The starting design is a helical minibinder of 76 residues, set against a nucleotidyltransferase family protein from a Syntrophomonadaceae bacterium. All structures and effects described here are computed predictions and may not reflect real binding.

Target sequence: MLKFAKSGLLPPGDHAISLEELENFIGRGPGGGQSWDTSWRLQLLQEFKKRYQQLQAVGINEVYIDGSYATDKFHPNDMDVYFVVPRNIWRSGAEQALKDMDPEFWRFEPELGVDGKLGYPMAFRHHIEMYPVYLEHTPDHAECPEMVDPTIKFFRTDKYSHREKGIIKIQEVQA

Starting binder sequence: MIELIDMMIEQASEESKPYLREVKEAVQGAKEPTEENKKALTKAFADALKSILKQGNKQLGFILLGVYKKKMDELQ

Predicted starting complex, target first:
Amino acid sequence: MLKFAKSGLLPPGDHAISLEELENFIGRGPGGGQSWDTSWRLQLLQEFKKRYQQLQAVGINEVYIDGSYATDKFHPNDMDVYFVVPRNIWRSGAEQALKDMDPEFWRFEPELGVDGKLGYPMAFRHHIEMYPVYLEHTPDHAECPEMVDPTIKFFRTDKYSHREKGIIKIQEVQA
Amino acid sequence: MIELIDMMIEQASEESKPYLREVKEAVQGAKEPTEENKKALTKAFADALKSILKQGNKQLGFILLGVYKKKMDELQ
């Protein structure tokens, strides 16, 4: 099960968990005598579960939760997510299929929010950011993803301590 | 942060590189949480993001927005 280090971060690496196990974990709290905003975290999780099902419907199953949601922070303002897309799946029309399912959510045209900050509509309306990571963008780095994709390294590094941190990998038990 | 922006400059199309260099300068210049600095950051990032998305590089666009969010959070 997930366990935060004293720093409030997950230990380096991928921390696999099912959606059901994650929901139970969020409901129990961060551990270590701490608490967090359970109702808010569950609200974000319900939005994520809906989007996870949409990703599965288009053949995308490798999905990670990173950012402050993957720490012991009391109230993460949003959920940061990335999902891994083989090139052939994206070229086969997965992006358009996502838009067809939910055109309000799967929009990648940035806009200004009411507070003057730049972002994608999903962040302003749903408090979740979900973006693709294409494994074949840098073939020379295919053997070591954490060394290959600056995005993966950037989100697996704590912005305050500059240390490597863990992230949550969603791993469903298939029937 | 600056290291990631430099890598983004190297990966970007030639058309987008000047916009990303403006982002780098805006990040380096935004040391205080003033509204002037926040507006300058937002403009530089918006211009770069528009160029990157016009070139079809959605992944780089998501990375750029992530950097923007992190920098704006540091200025709170």

The binder's fourth helix makes most of the interface. Its Phe62 lies against the target's Phe108, Tyr120 and Pro132, and its Leu65 against Leu118, Gly119 and Tyr120. Binder Gln59 and Tyr68 hydrogen-bond to the backbone of target Tyr134 and Leu118, respectively. The same helix forms salt bridges, from Lys58 to the target's Glu95, from Lys69 to its Asp78, Asp80 and Glu129, and from Asp73 to its Lys159.

The binder's first helix rests on the target's Pro150 and Phe154, and its third on Pro110 and Leu118. Each candidate below is built from the best design so far, called the baseline, and compared with it. Replacements are always in the binder.

If Lys58→Tyr, Ile63→Val and Lys69→Gln are made, the binder is predicted to bind the target less well. The candidate has no reliable placement, so only the old contacts can guide us. Both lysines pair with target acids, and Ile63 rests on the target's Thr151. Neutral glutamine seems a poor partner for the cluster of Asp78, Asp80 and Glu129, but with the replacements made together, none can be singled out.

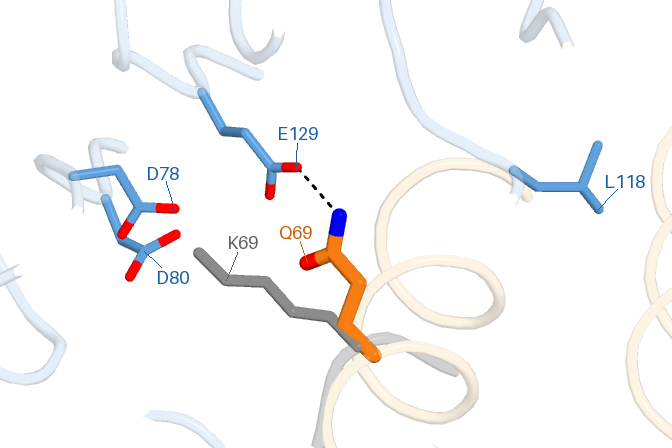
Lys69→Gln near the target's Asp78, Asp80 and Glu129, with the old side chain in gray, the new one in orange and target residues in blue. Dashes in these pictures mark polar contacts in a single prediction; only those that persist from model to model count as bonds in the text.

With the starting design still the baseline, Leu4→Arg, Phe62→Arg and Ile63→Arg lower predicted affinity. Again, no convincing complex emerges. Leu4 normally covers the target's Pro150 and Phe154, Phe62 its aromatic patch, and Ile63 its Thr151. Arginine is costly to strip of water, and these surfaces offer no charge in return, which probably explains why the set is unwelcome.

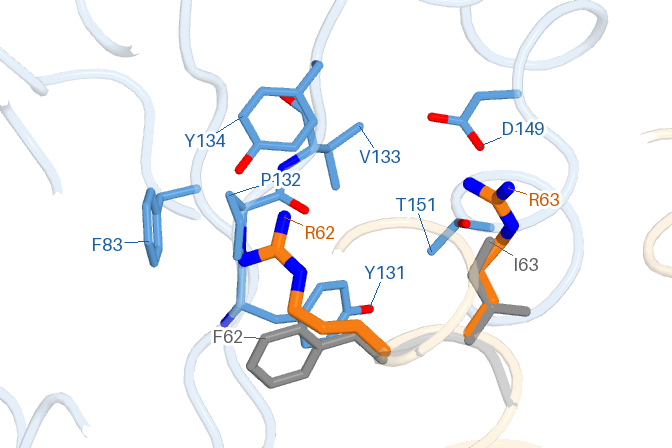
Phe62→Arg and Ile63→Arg, overlaid on the baseline pose near the target's Tyr131, Pro132, Tyr134 and Thr151.

In summary, Gln59→Asn with Leu65→Val is a neutral change in predicted binding. The shorter Asn59 still touches the target's Tyr134 but loses the hydrogen bond to its backbone. Val65 keeps contact with target Tyr120 and lets go of Leu118 and Gly119. The interface apparently tolerates this trimming, but with nothing gained, the baseline stays.

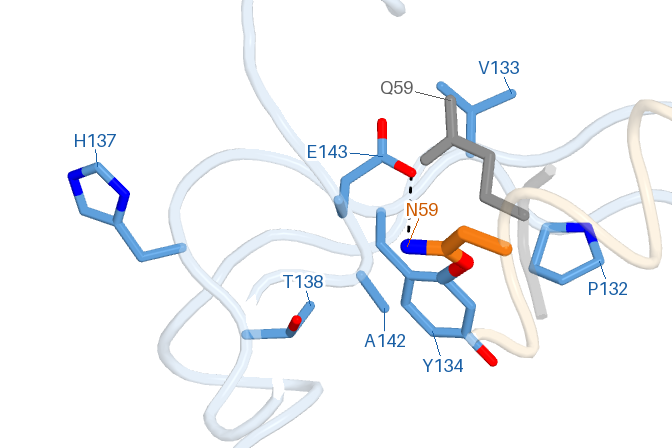
Gln59→Asn beside the target's Pro132, Val133 and Tyr134.

The mutant carrying Ala46→Ile and Leu65→Val shows diminished binding in the prediction. Its position on the target is uncertain, whereas the baseline has both Ala46 and Leu65 against target Leu118. Because Val65 is tolerated in the previous candidate, suspicion falls on Ile46 or on the pairing. Isoleucine branches close to the backbone and may fit awkwardly here, though there is no dependable structure to confirm it.

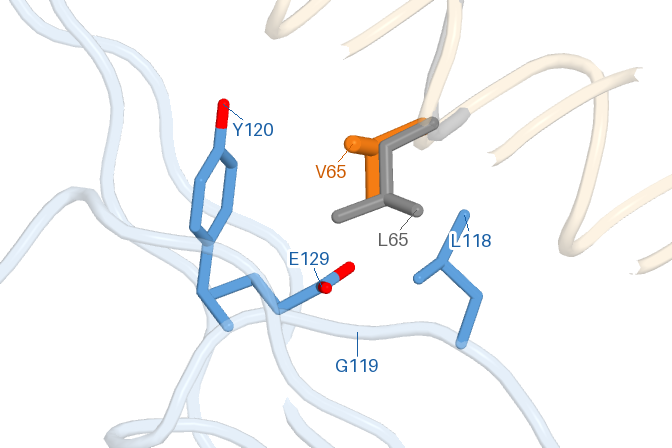
Leu65→Val, overlaid on the baseline pose near the target's Leu118, Gly119 and Tyr120.

If Lys70→Asp is made, the binder is expected to bind better. Old and new side chains both lie against the target's Phe154 and Lys159, so the partners are unchanged. The likely difference is charge: a positive group beside Lys159 becomes a negative one, which should be favorable even though no new salt bridge appears. This replacement is tested alone, so the gain is its own, and Asp70 enters the baseline.

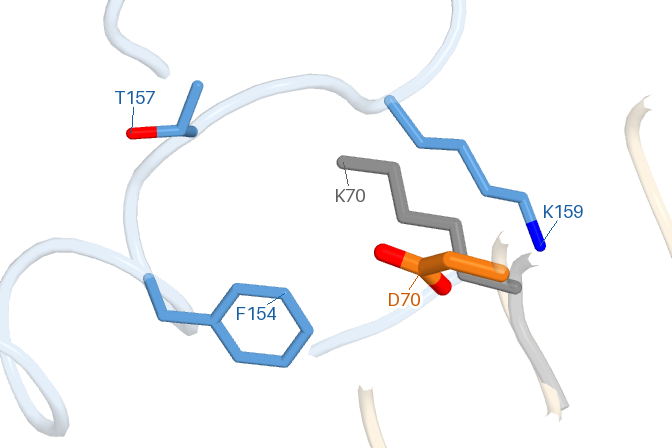
Lys70→Asp next to the target's Phe154, Thr157 and Lys159.

Against this new baseline, Phe45→Leu, Gln59→Ser and Tyr68→Lys reduce computed affinity. The binder docks differently. Tyr68 had lain along the target's Lys117 and Leu118 and bonded to the Leu118 backbone, while Lys68 ends up on Met147. Phe45 and Gln59 make only glancing contacts in this baseline; Leu45 now grazes target Met147, and Ser59 hydrogen-bonds to Glu129. Putting a lysine beside the target's Lys117 may help dislodge the original pose, and the new hydrogen bond does not make up the loss.

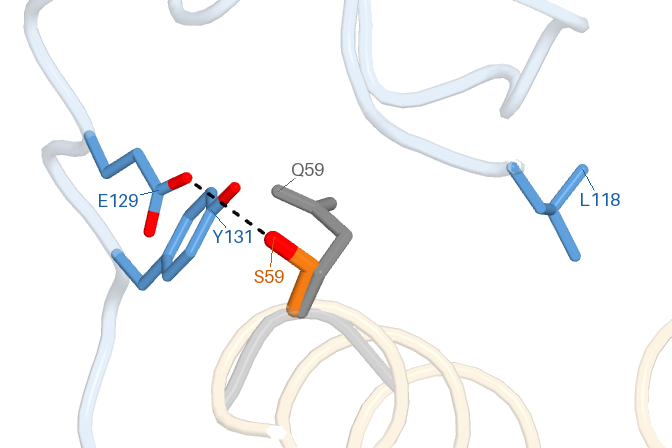
Gln59→Ser near the target's Leu118, Glu129 and Tyr131, with the old binder overlaid on the new pose.

For Leu60→Phe, the predicted verdict is a neutral change. Leucine and phenylalanine both rest on the target's Met147, and the larger ring finds no further partner. Either hydrophobic side chain seems to serve, and Leu60 is retained.

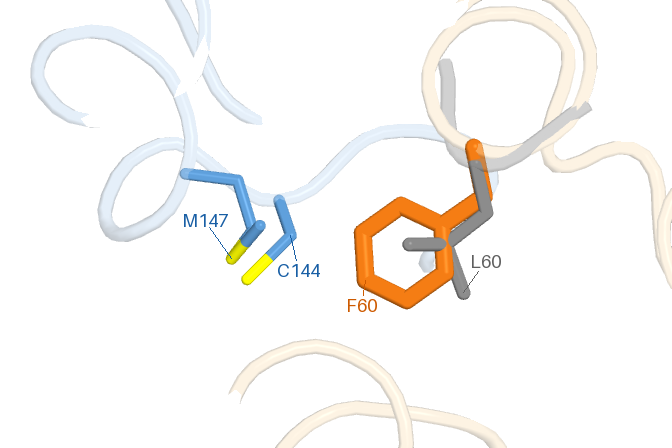
Leu60→Phe beside the target's Cys144 and Met147.

In the mutant with Leu65→Met and Glu74→Gln, modelled binding is enhanced. Met65 keeps leucine's contacts with the target's Leu118, Gly119 and Tyr120 and also reaches Pro110, as a longer, unbranched chain can. Glu74 only brushes target Lys159, whereas Gln74 hydrogen-bonds to its backbone. An amide can donate a hydrogen bond as well as accept one, which may suit this spot. Either replacement could account for the gain, and both are carried forward.

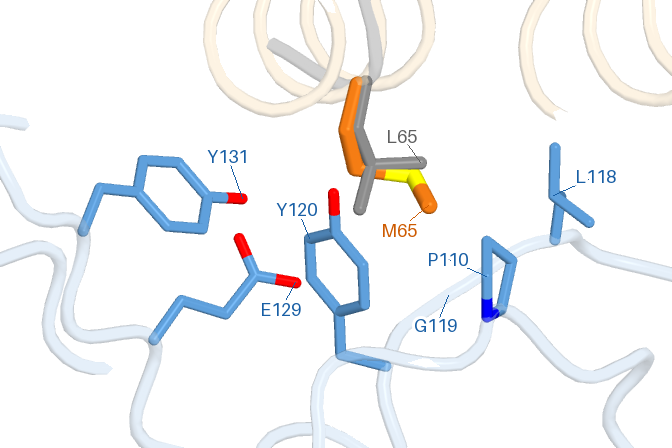
Leu65→Met among the target's Pro110, Leu118, Gly119, Tyr120 and Tyr131.

If Phe62→Trp and Gln74→Glu are introduced, predicted binding weakens. Trp62 keeps the phenylalanine's contacts with the target's Phe108, Tyr120, Tyr131 and Pro132, and adds Tyr134. Glu74 gives up the backbone hydrogen bond and merely skims target Lys159 and His162. That lost bond is the visible cost, although the bulkier ring may also fit less comfortably. Touching more of the target does not by itself make a better design.

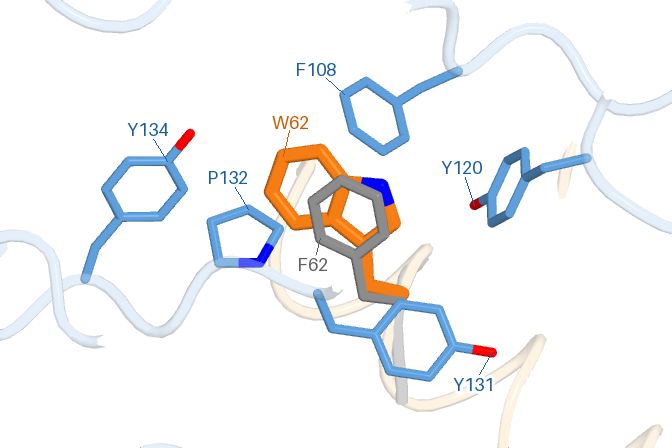
Phe62→Trp among the target's Phe108, Tyr120, Tyr131, Pro132 and Tyr134.

Relative to the baseline, Leu49→Val and Ile52→Thr raise predicted affinity. Val49 sits on the target's Pro110 just as leucine does, and position 52 has no lasting contact with the target in either form. Elsewhere, binder Gln11, Leu53 and Leu60 actually lose their packing against target Cys144, Pro110 and Met147, respectively. The contacts do not explain the improvement. Both replacements join the baseline.

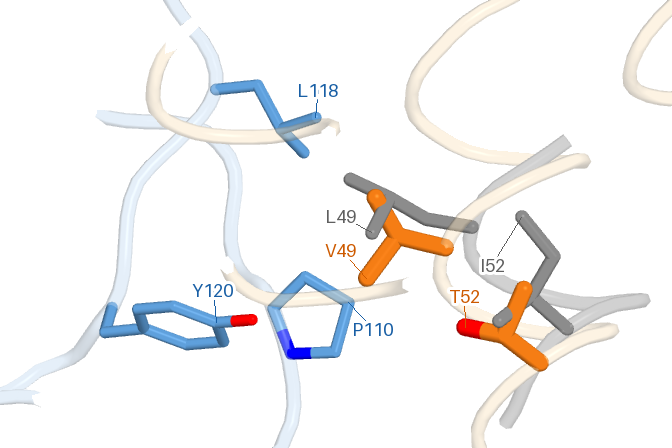
Leu49→Val and Ile52→Thr, shown with the target's Pro110, Leu118 and Tyr120.

Taken together, Met7→Gln, Asp70→Lys and Gln74→Glu are a large setback for predicted binding. The binder moves to another pose. Position 7 leaves the target's Pro150 and only grazes Leu112 and Leu118, while positions 70 and 74 lose their hold on the region around Lys159. The candidate undoes the favorable charge swap at 70, removes the amide at 74 and makes a hydrophobic contact residue polar, so several causes may be adding up.

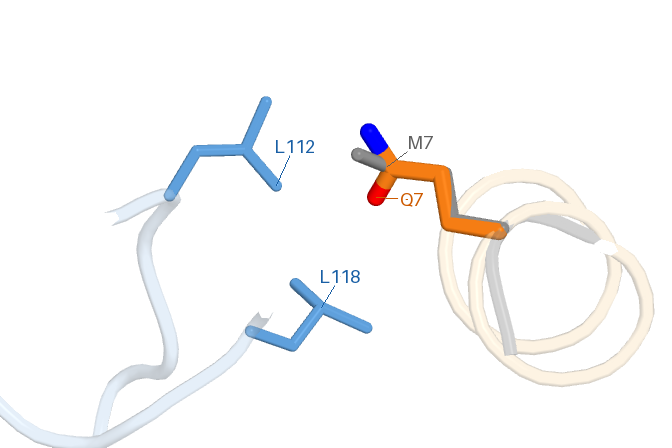
Met7→Gln near the target's Leu112 and Leu118, with the old binder overlaid on the new pose.

The mutant with Leu53→Lys and Lys69→Asn has diminished computed binding. It too sits differently. Leu53 had lightly touched the target's Phe108 and Glu109, but Lys53 lies on Phe154 and hydrogen-bonds to the backbone there and at Thr157. Asn69 rests on target Tyr134, and the salt bridges to Asp78, Asp80 and Glu129 are gone. As with the earlier glutamine, a neutral amide at 69 accompanies loss of the original pose, suggesting that the lysine helps locate the binder.

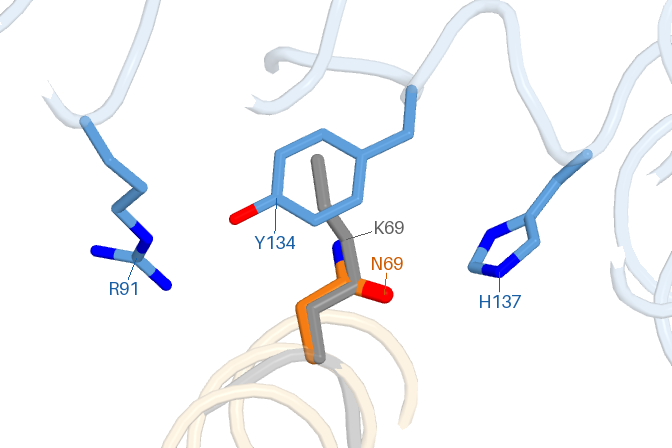
Lys69→Asn near the target's Arg91, Tyr134 and His137, with the old binder overlaid on the new pose.

If Gln11→Asn, Gly29→Ala and Ala46→Leu are made, the binder is predicted to bind better. Ala46 reaches only the target's Leu118, while Leu46 spans Pro110, Leu112 and Leu118. Leucine branches farther from the backbone than isoleucine, which may be why it fits here when the earlier Ile46 candidate does not.

Asn11 keeps contact with target Met147 but drops Glu146. Position 29 stays off the interface, though alanine generally steadies a helix better than glycine. Binder Lys58 also comes near the like-charged target Lys99. The wider hydrophobic contact at 46 is the most evident explanation for the gain, but it is not isolated, and all three replacements are kept.

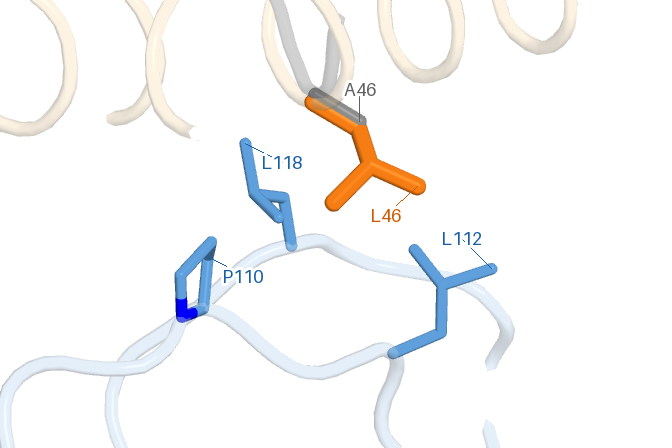
Ala46→Leu against the target's Pro110, Leu112 and Leu118.

Compared with that baseline, Gly56→Glu and Asp73→Tyr sharply lower expected affinity. Tyr73 lies against the target's Lys159 and Tyr160, but cannot keep the aspartate's salt bridge to Lys159. Gly56, in a binder loop, has no steady target contact, and Glu56 only brushes target Arg91. Binder Lys58 is no longer close to target Lys99, yet this does not rescue the design. The missing salt bridge is a plausible cause, as is strain in a loop that may need glycine's flexibility.

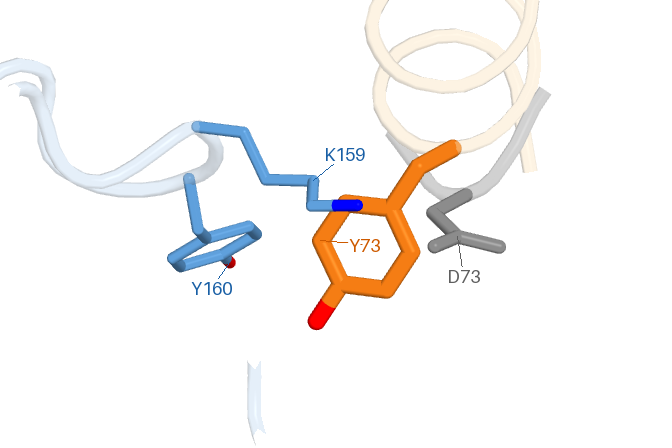
Asp73→Tyr beside the target's Lys159 and Tyr160.

The net result of Asn57→His, Phe62→Val and Tyr68→Met is a neutral change in the prediction. Val62 retains only Tyr131 from the target's aromatic patch, and Met68 loses the tyrosine's packing and hydrogen bond at target Leu118. Position 57 makes no steady contact before or after. These losses do not account for the level result. Since the binder adopts a different pose, the candidate says little about what the aromatics contribute in the original one. The baseline is unchanged.

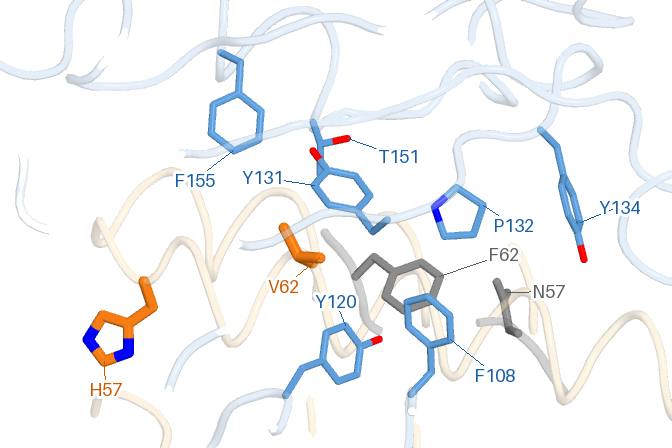
Phe62→Val and Asn57→His, shown with the target's Phe108, Tyr120, Tyr131 and Pro132.

In the mutant with Asp70→Phe and Gln76→Trp, predicted binding is greatly diminished. Phe70 touches the same target residues as aspartate, Phe154 and Lys159, and Trp76 just skims Lys117, as glutamine does. Elsewhere, binder Lys38 gains a hydrogen bond to the backbone of target Asp115, and Met65 trades Tyr131 for Pro110. Binder Leu46 and Leu53 slip off target Leu112 and Glu109. Losing the negative charge by Lys159 fits the earlier results at position 70, though the tryptophan may share responsibility.

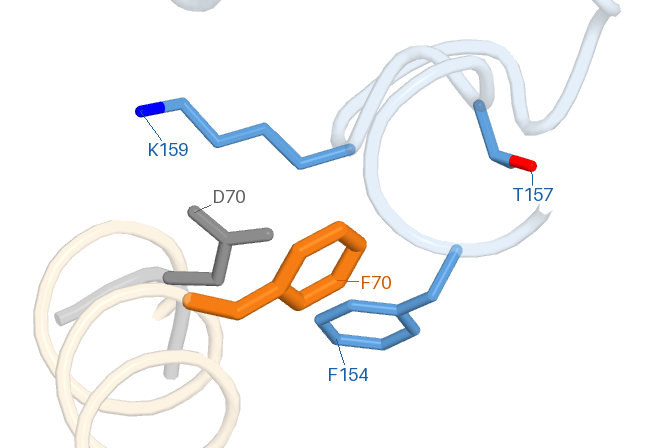
Asp70→Phe next to the target's Phe154, Thr157 and Lys159.

If Asn11→Gln, Gln59→Arg and Lys69→Gln are made, the binder is expected to bind far less well. The pose shifts, and none of the new side chains holds a steady contact. Their predecessors' interactions with the target's Met147, Tyr134 and acidic cluster all disappear, and binder Met7, Leu46 and Leu53 come away from target Pro150, Leu112 and Glu109. Every candidate lacking Lys69 fares worse, which points to its charge, although it is never replaced alone.

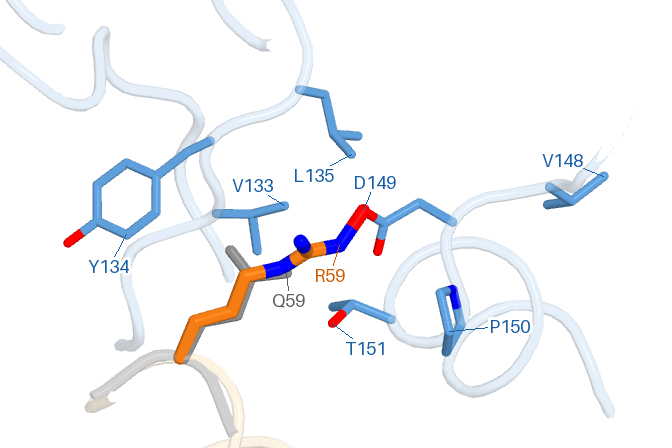
Gln59→Arg near the target's Val133, Tyr134, Pro150 and Thr151.

The best design overall is therefore the one completed by Gln11→Asn, Gly29→Ala and Ala46→Leu, which also carries Leu49→Val, Ile52→Thr, Leu65→Met, Lys70→Asp and Glu74→Gln. It is predicted to bind far better than the starting design, with a confidently modelled interface.

Final binder sequence: MIELIDMMIENASEESKPYLREVKEAVQAAKEPTEENKKALTKAFLDAVKSTLKQGNKQLGFILMGVYKDKMDQLQ

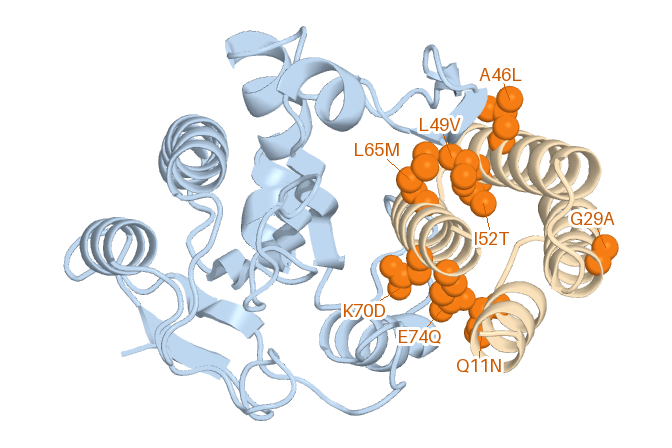
The whole final complex, with the target in pale blue, the binder in pale orange and the side chains that differ from the start as orange spheres.

For this target, the predictions favor a binder helix that matches the local charges. That means lysine at 69 facing the target's Asp78, Asp80 and Glu129, and aspartates at 70 and 73 beside its Lys159. The Lys159 backbone is better served by glutamine than glutamate at 74. Binder Lys58 pairs with target Glu95, and Gln59 bonds to the backbone of Tyr134, though asparagine is tolerated there.

They also favor well-fitted hydrophobic side chains. Binder Leu46, Val49 and Met65 cover the target surface formed by Pro110, Leu112, Leu118 and Tyr120. In the preferred pose, Phe62 occupies the aromatic patch and Tyr68 holds Leu118, while Leu4, Met7, Ile63 and Val67 cover the target's Pro150, Thr151 and Phe154.

The predictions argue against neutralizing position 69, putting lysine or an aromatic ring in place of the acids near Lys159, and introducing charges at the hydrophobic contacts. Extra bulk at 60 or 62 brings no evident benefit. Most of these lessons come from grouped replacements, and the most direct support is for aspartate over lysine at 70.